# Reading the interface of a minibinder for a Liberibacter DUF2093 protein

The starting design is a 78-residue minibinder that lays its first and third helices against the target, a DUF2093 domain-containing protein from Liberibacter.

Target sequence: MHDKTNENMDKAVLNYKDGEFEIILPGSYVICAISGERIPLDRLYYWSVDRREAYANAEMSLKAEKMRK

Starting binder: SLLEEVEAQLIRMLDAAKAKSRGMSSREISRFFDDLRSEMEAKIRDLASKTDQDEDIAAAARVLLGQAALMKRFLLAQ

Predicted structure:
């Protein structure tokens, strides 16, 4: 496997809080729970405290809620 | 549908707020998000007056207003 193209990116593990997330395991990104896309930590603005998951954008946040029904 | 159109508008407003808030001071962030919340609430109330979809409207409001509030608190804590 080629190290330079995809290997130095590592998935973070976060604790999601109200208005803050805490880094449990360092990394460069998390995965959107709905779309599966990678979300760089410096672009992570949407998450659910109750579901302990992140979302790529507002649309994914809404989709997560609709899936509960 | 009208619900889907309003949901798309609220989504765009919230995603645009993320971009617009870059470089703002804490005071600017606070005012900006208070105005955003008021505008989003007005659109939700207008939608509720036009449709009989209270459960779906409540779900959209809970999520999108909640994400706006969460974003405000996150940015103010930075």
């Amino acid at each position: 496997m080629h190290d330079k193209t995809n290997e130095n990116m590592d998935k973070a593990v976060l604790n999601y809080k109200d208005g803050e997330f805490e880094i449990i395991l360092p990394g460069s990104y998390v995965i959107c729970a709905i779309s599966g896309e990678r979300i760089p930590l410096d672009r992570l603005y949407y998450w659910s405290v109750d579901r302990r998951e992140a979302y790529a954008n507002a649309e994914m946040s809404l989709k997560a809620e609709k899936m509960r029904k | 549908s009208l619900l889907e159109e309003v949901e798309a508008q609220l989504i765009r407003m919230l995603d645009a707020a993320k971009a617009k808030s870059r470089g703002m001071s804490s005071r600017e962030i606070s005012r900006f998000f208070d105005d955003l919340r008021s505008e989003m609430e007005a659109k939700i109330r207008d939608l509720a007056s036009k449709t009989d979809q209270d459960e779906d409207i409540a779900a959209a409001a809970r999520v999108l207003l909640g994400q706006a509030a969460l974003m405000k608190r996150f940015l103010l804590a930075q």

Nothing here is measured at the bench: structures and outcomes alike are computed.

On binder helix 1, Glu7 forms a salt bridge with target Lys66, Ile11 and Leu14 gather around target Ala58, and Asp15 and Lys18 supply hydrogen bonds. On binder helix 3, Val63 rests against a target helix, while Gln67, Leu70, Met71 and Phe74 cover the target's aromatic stretch of Tyr45, Tyr46 and Trp47. Binder Arg62 and Arg73 pair with target Glu65 and Asp18, respectively.

Each mutant carries one mutation in the binder and is compared with the template, the best design up to that point.

## 1. Met71Leu

Met71Leu, in helix 3, ranks far lower than the template. Methionine lies against target Tyr45 and Tyr46, whereas the leucine mutant cannot be placed reliably on the target. Both side chains are hydrophobic, so the difference probably lies in shape: leucine is shorter, branched and less adaptable. Met71 stays.

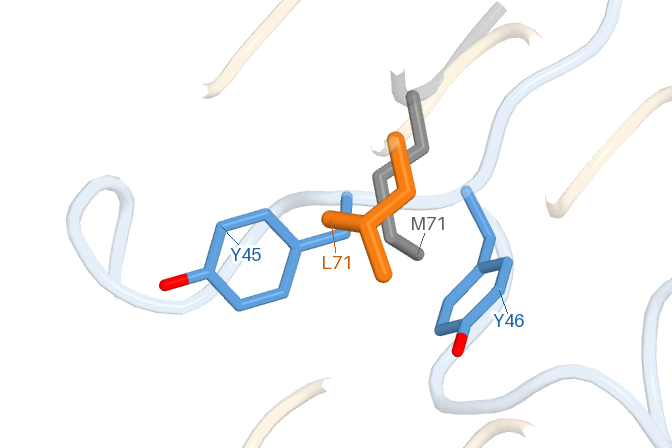
Met71Leu beside target Tyr45 and Tyr46, with the old side chain in gray, the new one in orange and target residues in blue. Here and below, any dashes link polar atoms that lie close in one sampled model; the text follows the consensus of the predictions, so the two can differ.

## 2. Glu55Phe

Glu55Phe, earlier in helix 3, is predicted to be damaging and is dropped. The glutamate has no stable contact with the target, yet with phenylalanine the binder's placement becomes uncertain. No lost interaction at this position explains the result.

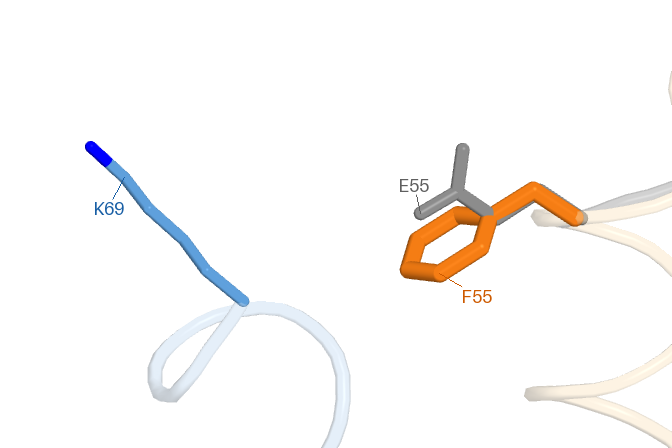
Glu55Phe, shown with target Lys69.

## 3. Asp15Leu

In helix 1, Asp15Leu underperforms badly in silico. The aspartate hydrogen-bonds to target Tyr46 and to the backbone of target Ala58. A leucine side chain can make neither bond, which plausibly explains why the mutant has no convincing docked arrangement. The template keeps its aspartate.

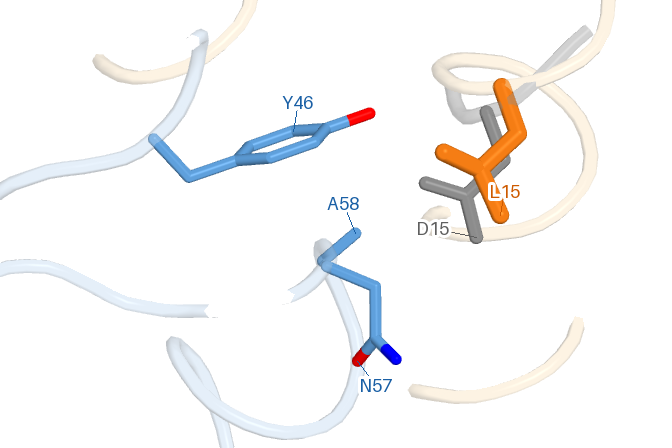
Asp15Leu laid onto the template's pose, with target Tyr46, Asn57 and Ala58.

## 4. Leu70Gln

Leu70Gln, in helix 3, ranks far higher and becomes the template. Leucine offers only nonpolar contact with Trp47, a strand residue of the target. Glutamine keeps that contact and adds hydrogen bonds to both the tryptophan's side chain and its backbone. An amide can donate and accept at once, and this pairing seems to outweigh the loss of a hydrogen bond from binder Lys18 to the backbone of target Arg43.

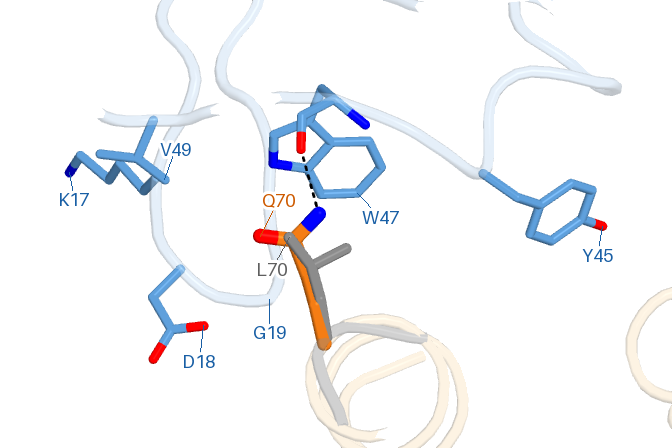
Leu70Gln among target residues including Asp18, Tyr45, Trp47 and Val49.

## 5. Glu55Asp

Glu55Asp is predicted to be harmless, ranking about level with the template. It shortens this helix 3 side chain by one methylene and preserves the charge. Neither acid engages the target steadily, so the interface has little to gain or lose. The mutation is not carried forward.

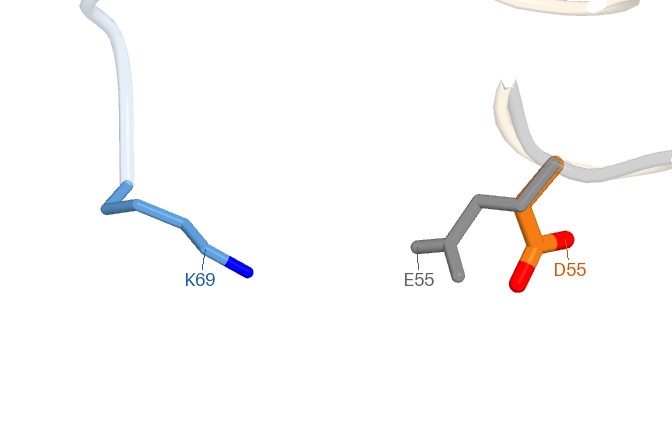
Glu55Asp, drawn with target Lys69.

## 6. Arg62Glu

The charge reversal Arg62Glu, in helix 3, leaves the ranking essentially unchanged. Arginine forms a salt bridge with target Glu65, while glutamate finds no lasting partner. The bridge apparently contributes little, as often happens when water competes for charged groups. The template retains Arg62.

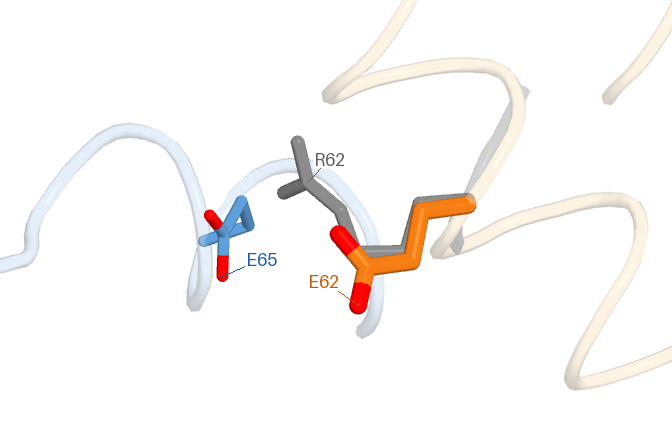
Arg62Glu and target Glu65.

## 7. Met71Leu

Made on the template that carries Gln70, Met71Leu is again far inferior by the score and is discarded. Leucine still meets target Tyr45 but loses methionine's contact with target Tyr46. The disturbance spreads to helix 1, where binder Ile11 loses touch with target Ala58 and binder Asp15 loses its hydrogen bond to that residue's backbone. Methionine's reach may therefore help seat both helices.

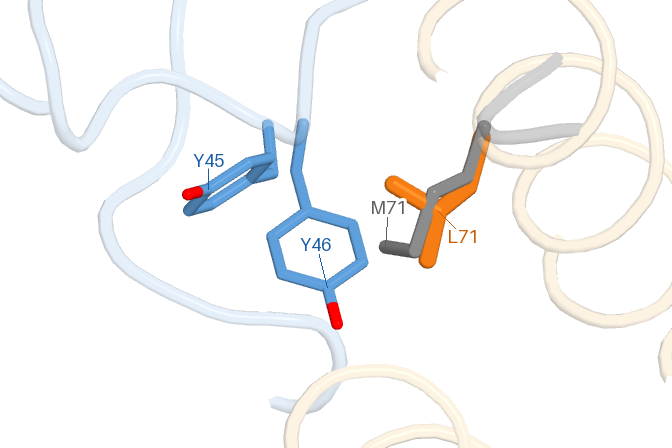
Met71Leu with target Tyr45 and Tyr46.

## 8. Arg73Lys

Arg73Lys, late in helix 3, outperforms the template in silico and is adopted. Both residues form a salt bridge with Asp18 in a target loop, but lysine also nestles against that aspartate. Its slimmer end may fit here more closely than arginine's broad guanidinium group while supplying the same charge.

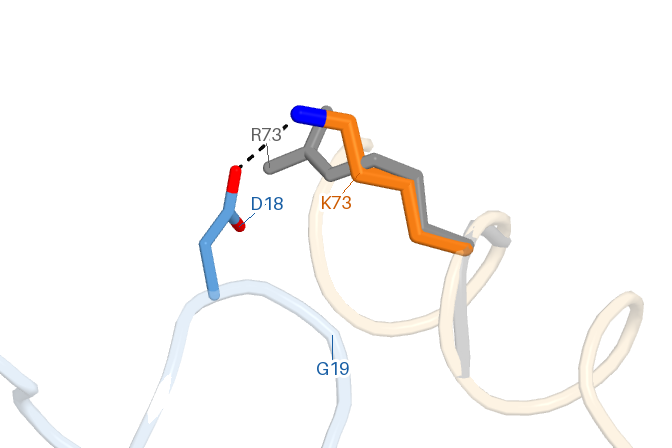
Arg73Lys with target Asp18 and Gly19.

## 9. Gln70Phe

Gln70Phe is predicted to be very harmful. The glutamine in helix 3 lies against target Trp47 and hydrogen-bonds to it; with phenylalanine, no trustworthy complex emerges. An aromatic ring might seem a natural neighbour for tryptophan, but it adds bulk and removes the amide, and either change could be costly. Gln70 remains.

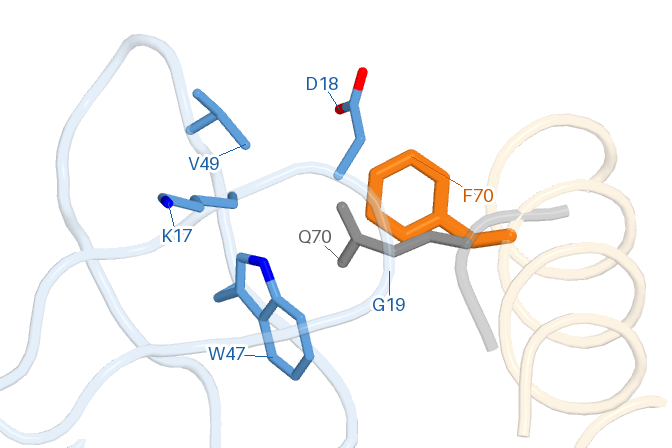
Gln70Phe amid target Lys17, Asp18, Gly19, Trp47 and Val49.

## 10. Gln70Tyr

Gln70Tyr ranks far below the template and is also set aside. The binder's position is again uncertain, so tyrosine's hydroxyl does not appear to replace glutamine's bonds to target Trp47. With leucine, phenylalanine and tyrosine all far behind, the likely requirement is a slender side chain with a donor and an acceptor suitably spaced.

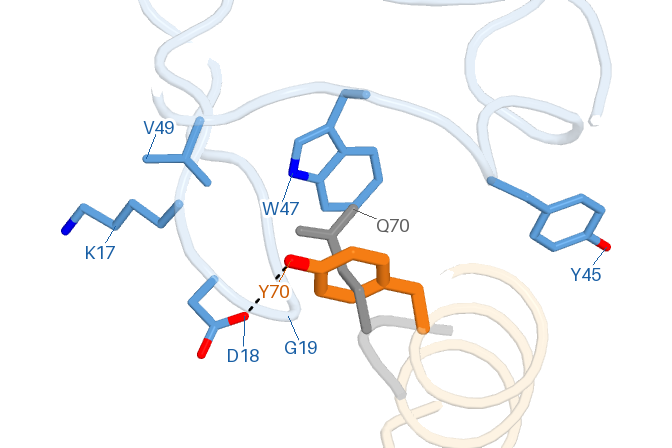
Gln70Tyr with target residues including Asp18, Tyr45 and Trp47.

## 11. Glu7Tyr

Glu7Tyr, in helix 1, is predicted to be tolerated, with no clear gain. Tyrosine preserves the contact with target Leu62 but gives up the salt bridge to target Lys66, while the backbone of binder Leu14 gains a hydrogen bond to target Tyr46. These changes may cancel, or each may be minor. The template keeps Glu7.

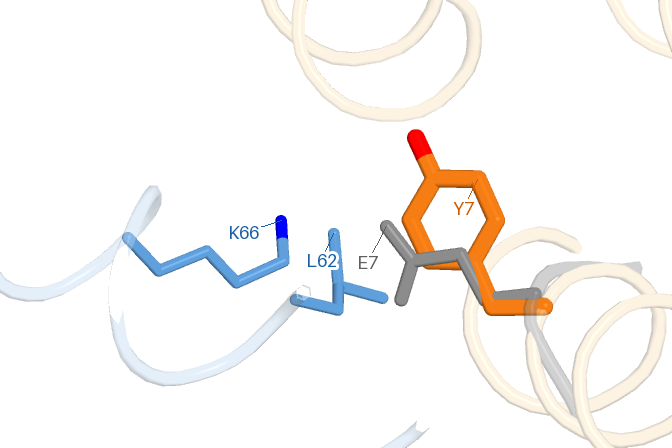
Glu7Tyr alongside target Leu62 and Lys66.

## 12. Lys18Pro

Lys18Pro, in helix 1, is superior by the score and joins Gln70 and Lys73 in the template. Proline contacts target Tyr45, as lysine does. The differences lie elsewhere: the backbones of binder Leu14 and Asp15 gain hydrogen bonds to target Tyr46, while binder Leu75 draws back from target Tyr45.

Proline lacks the amide hydrogen that normally bonds to a carbonyl one helical turn earlier. It may thus free nearby carbonyls to accept a bond from the target, making use of a property that usually destabilizes helices.

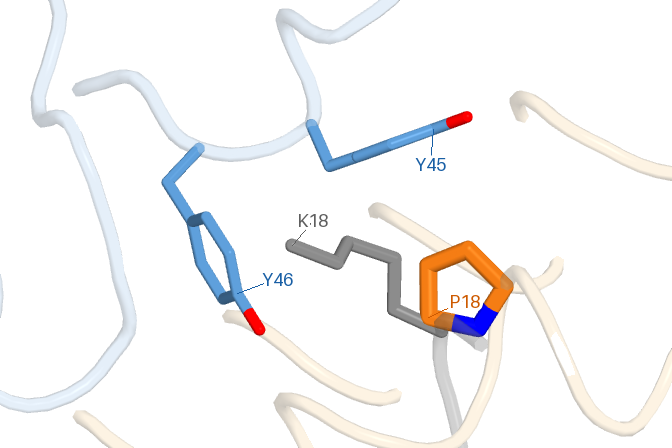
Lys18Pro with target Tyr45 and Tyr46.

## 13. Leu75Tyr

Near the end of helix 3, Leu75Tyr ranks lower and is not kept. Either residue only grazes target Tyr45, so the larger ring adds no real contact. Meanwhile binder Val63 parts from target Leu62, and binder Phe74 from target Tyr45, suggesting that the tyrosine shifts how the helix sits.

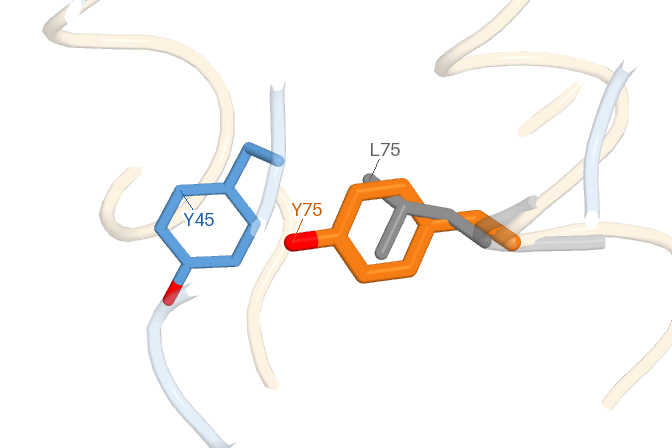
Leu75Tyr and target Tyr45.

## 14. Leu64Pro

Leu64Pro, within helix 3, is predicted to be severely damaging. Leucine only brushes target Ala58 and Leu62, and proline makes no consistent contact, although binder Ile11 now reaches target Leu62. Such small changes hardly explain so large a fall. More likely, proline distorts the helix that carries much of the interface. Leu64 stays.

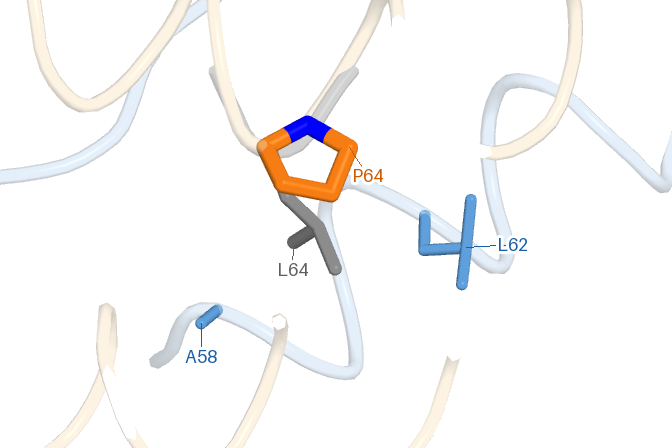
Leu64Pro with target Ala58 and Leu62.

## 15. Ala59Lys

Ala59Lys, in helix 3, performs about as well as the template in silico. Alanine scarcely reaches target Glu65, whereas lysine lies along target Glu65 and Lys66 without forming a salt bridge. Any benefit from the added contact may be offset by restraining a flexible chain near another positive charge. Ala59 is retained.

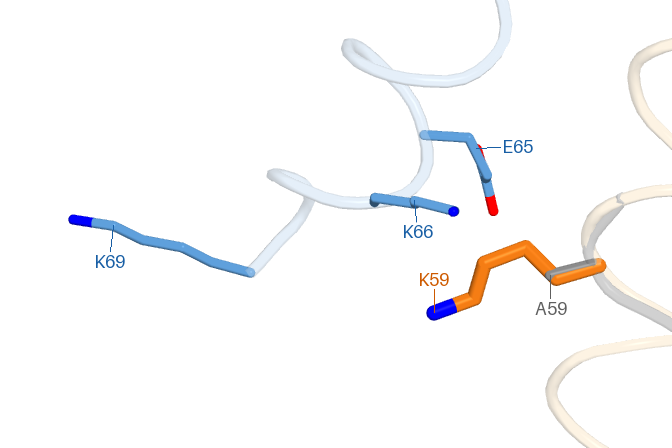
Ala59Lys with target Glu65, Lys66 and Lys69.

## 16. Leu14Val

By the score, Leu14Val in helix 1 is on a par with the template, which stays as it is. Valine preserves the contacts with target Tyr46 and Ala58, and its backbone still hydrogen-bonds to that tyrosine. Binder Leu64 and Met71 gain contacts with target Ala58 and Tyr45, respectively, showing that extra contact need not improve the ranking.

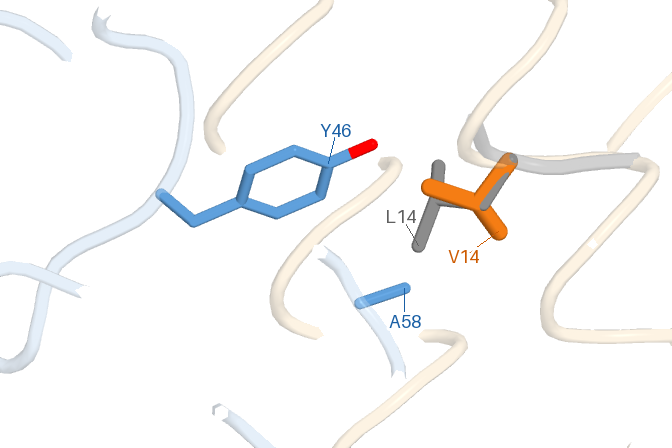
Leu14Val with target Tyr46 and Ala58.

## The final design

The best design is mutant 12, which combines Leu70Gln, Arg73Lys and Lys18Pro. It ranks far higher than the start, and its interface is predicted with confidence.

Final binder: SLLEEVEAQLIRMLDAAPAKSRGMSSREISRFFDDLRSEMEAKIRDLASKTDQDEDIAAAARVLLGQAAQMKKFLLAQ

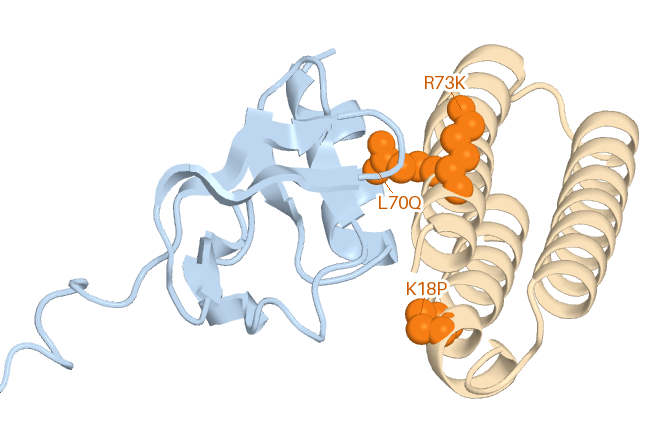
The whole final complex, with the target in pale blue, the binder in pale orange and the side chains of binder Pro18, Gln70 and Lys73 as orange spheres.

## What this target wants from a binder

The predictions favor a binder that meets the target's Tyr45, Tyr46 and Trp47 with hydrogen bonds as well as nonpolar surface. On helix 3, that means glutamine at 70 for target Trp47, flexible methionine at 71 for target Tyr46, and lysine at 73 for target Asp18. On helix 1, it means aspartate at 15 for target Tyr46 and Ala58, and proline at 18, which appears to open the binder's backbone to that tyrosine. Binder Ile11, Val63, Gln67 and Phe74 also line the interface, but no mutant tests them.

Binder positions 7, 14, 59 and 62 accept the substitutions tried, and the salt bridges to target Glu65 and Lys66 each look dispensable. The predictions disfavor leucine at 15, 70 or 71, the aromatic replacements tried at 55, 70 and 75, and proline at 64, in the body of helix 3.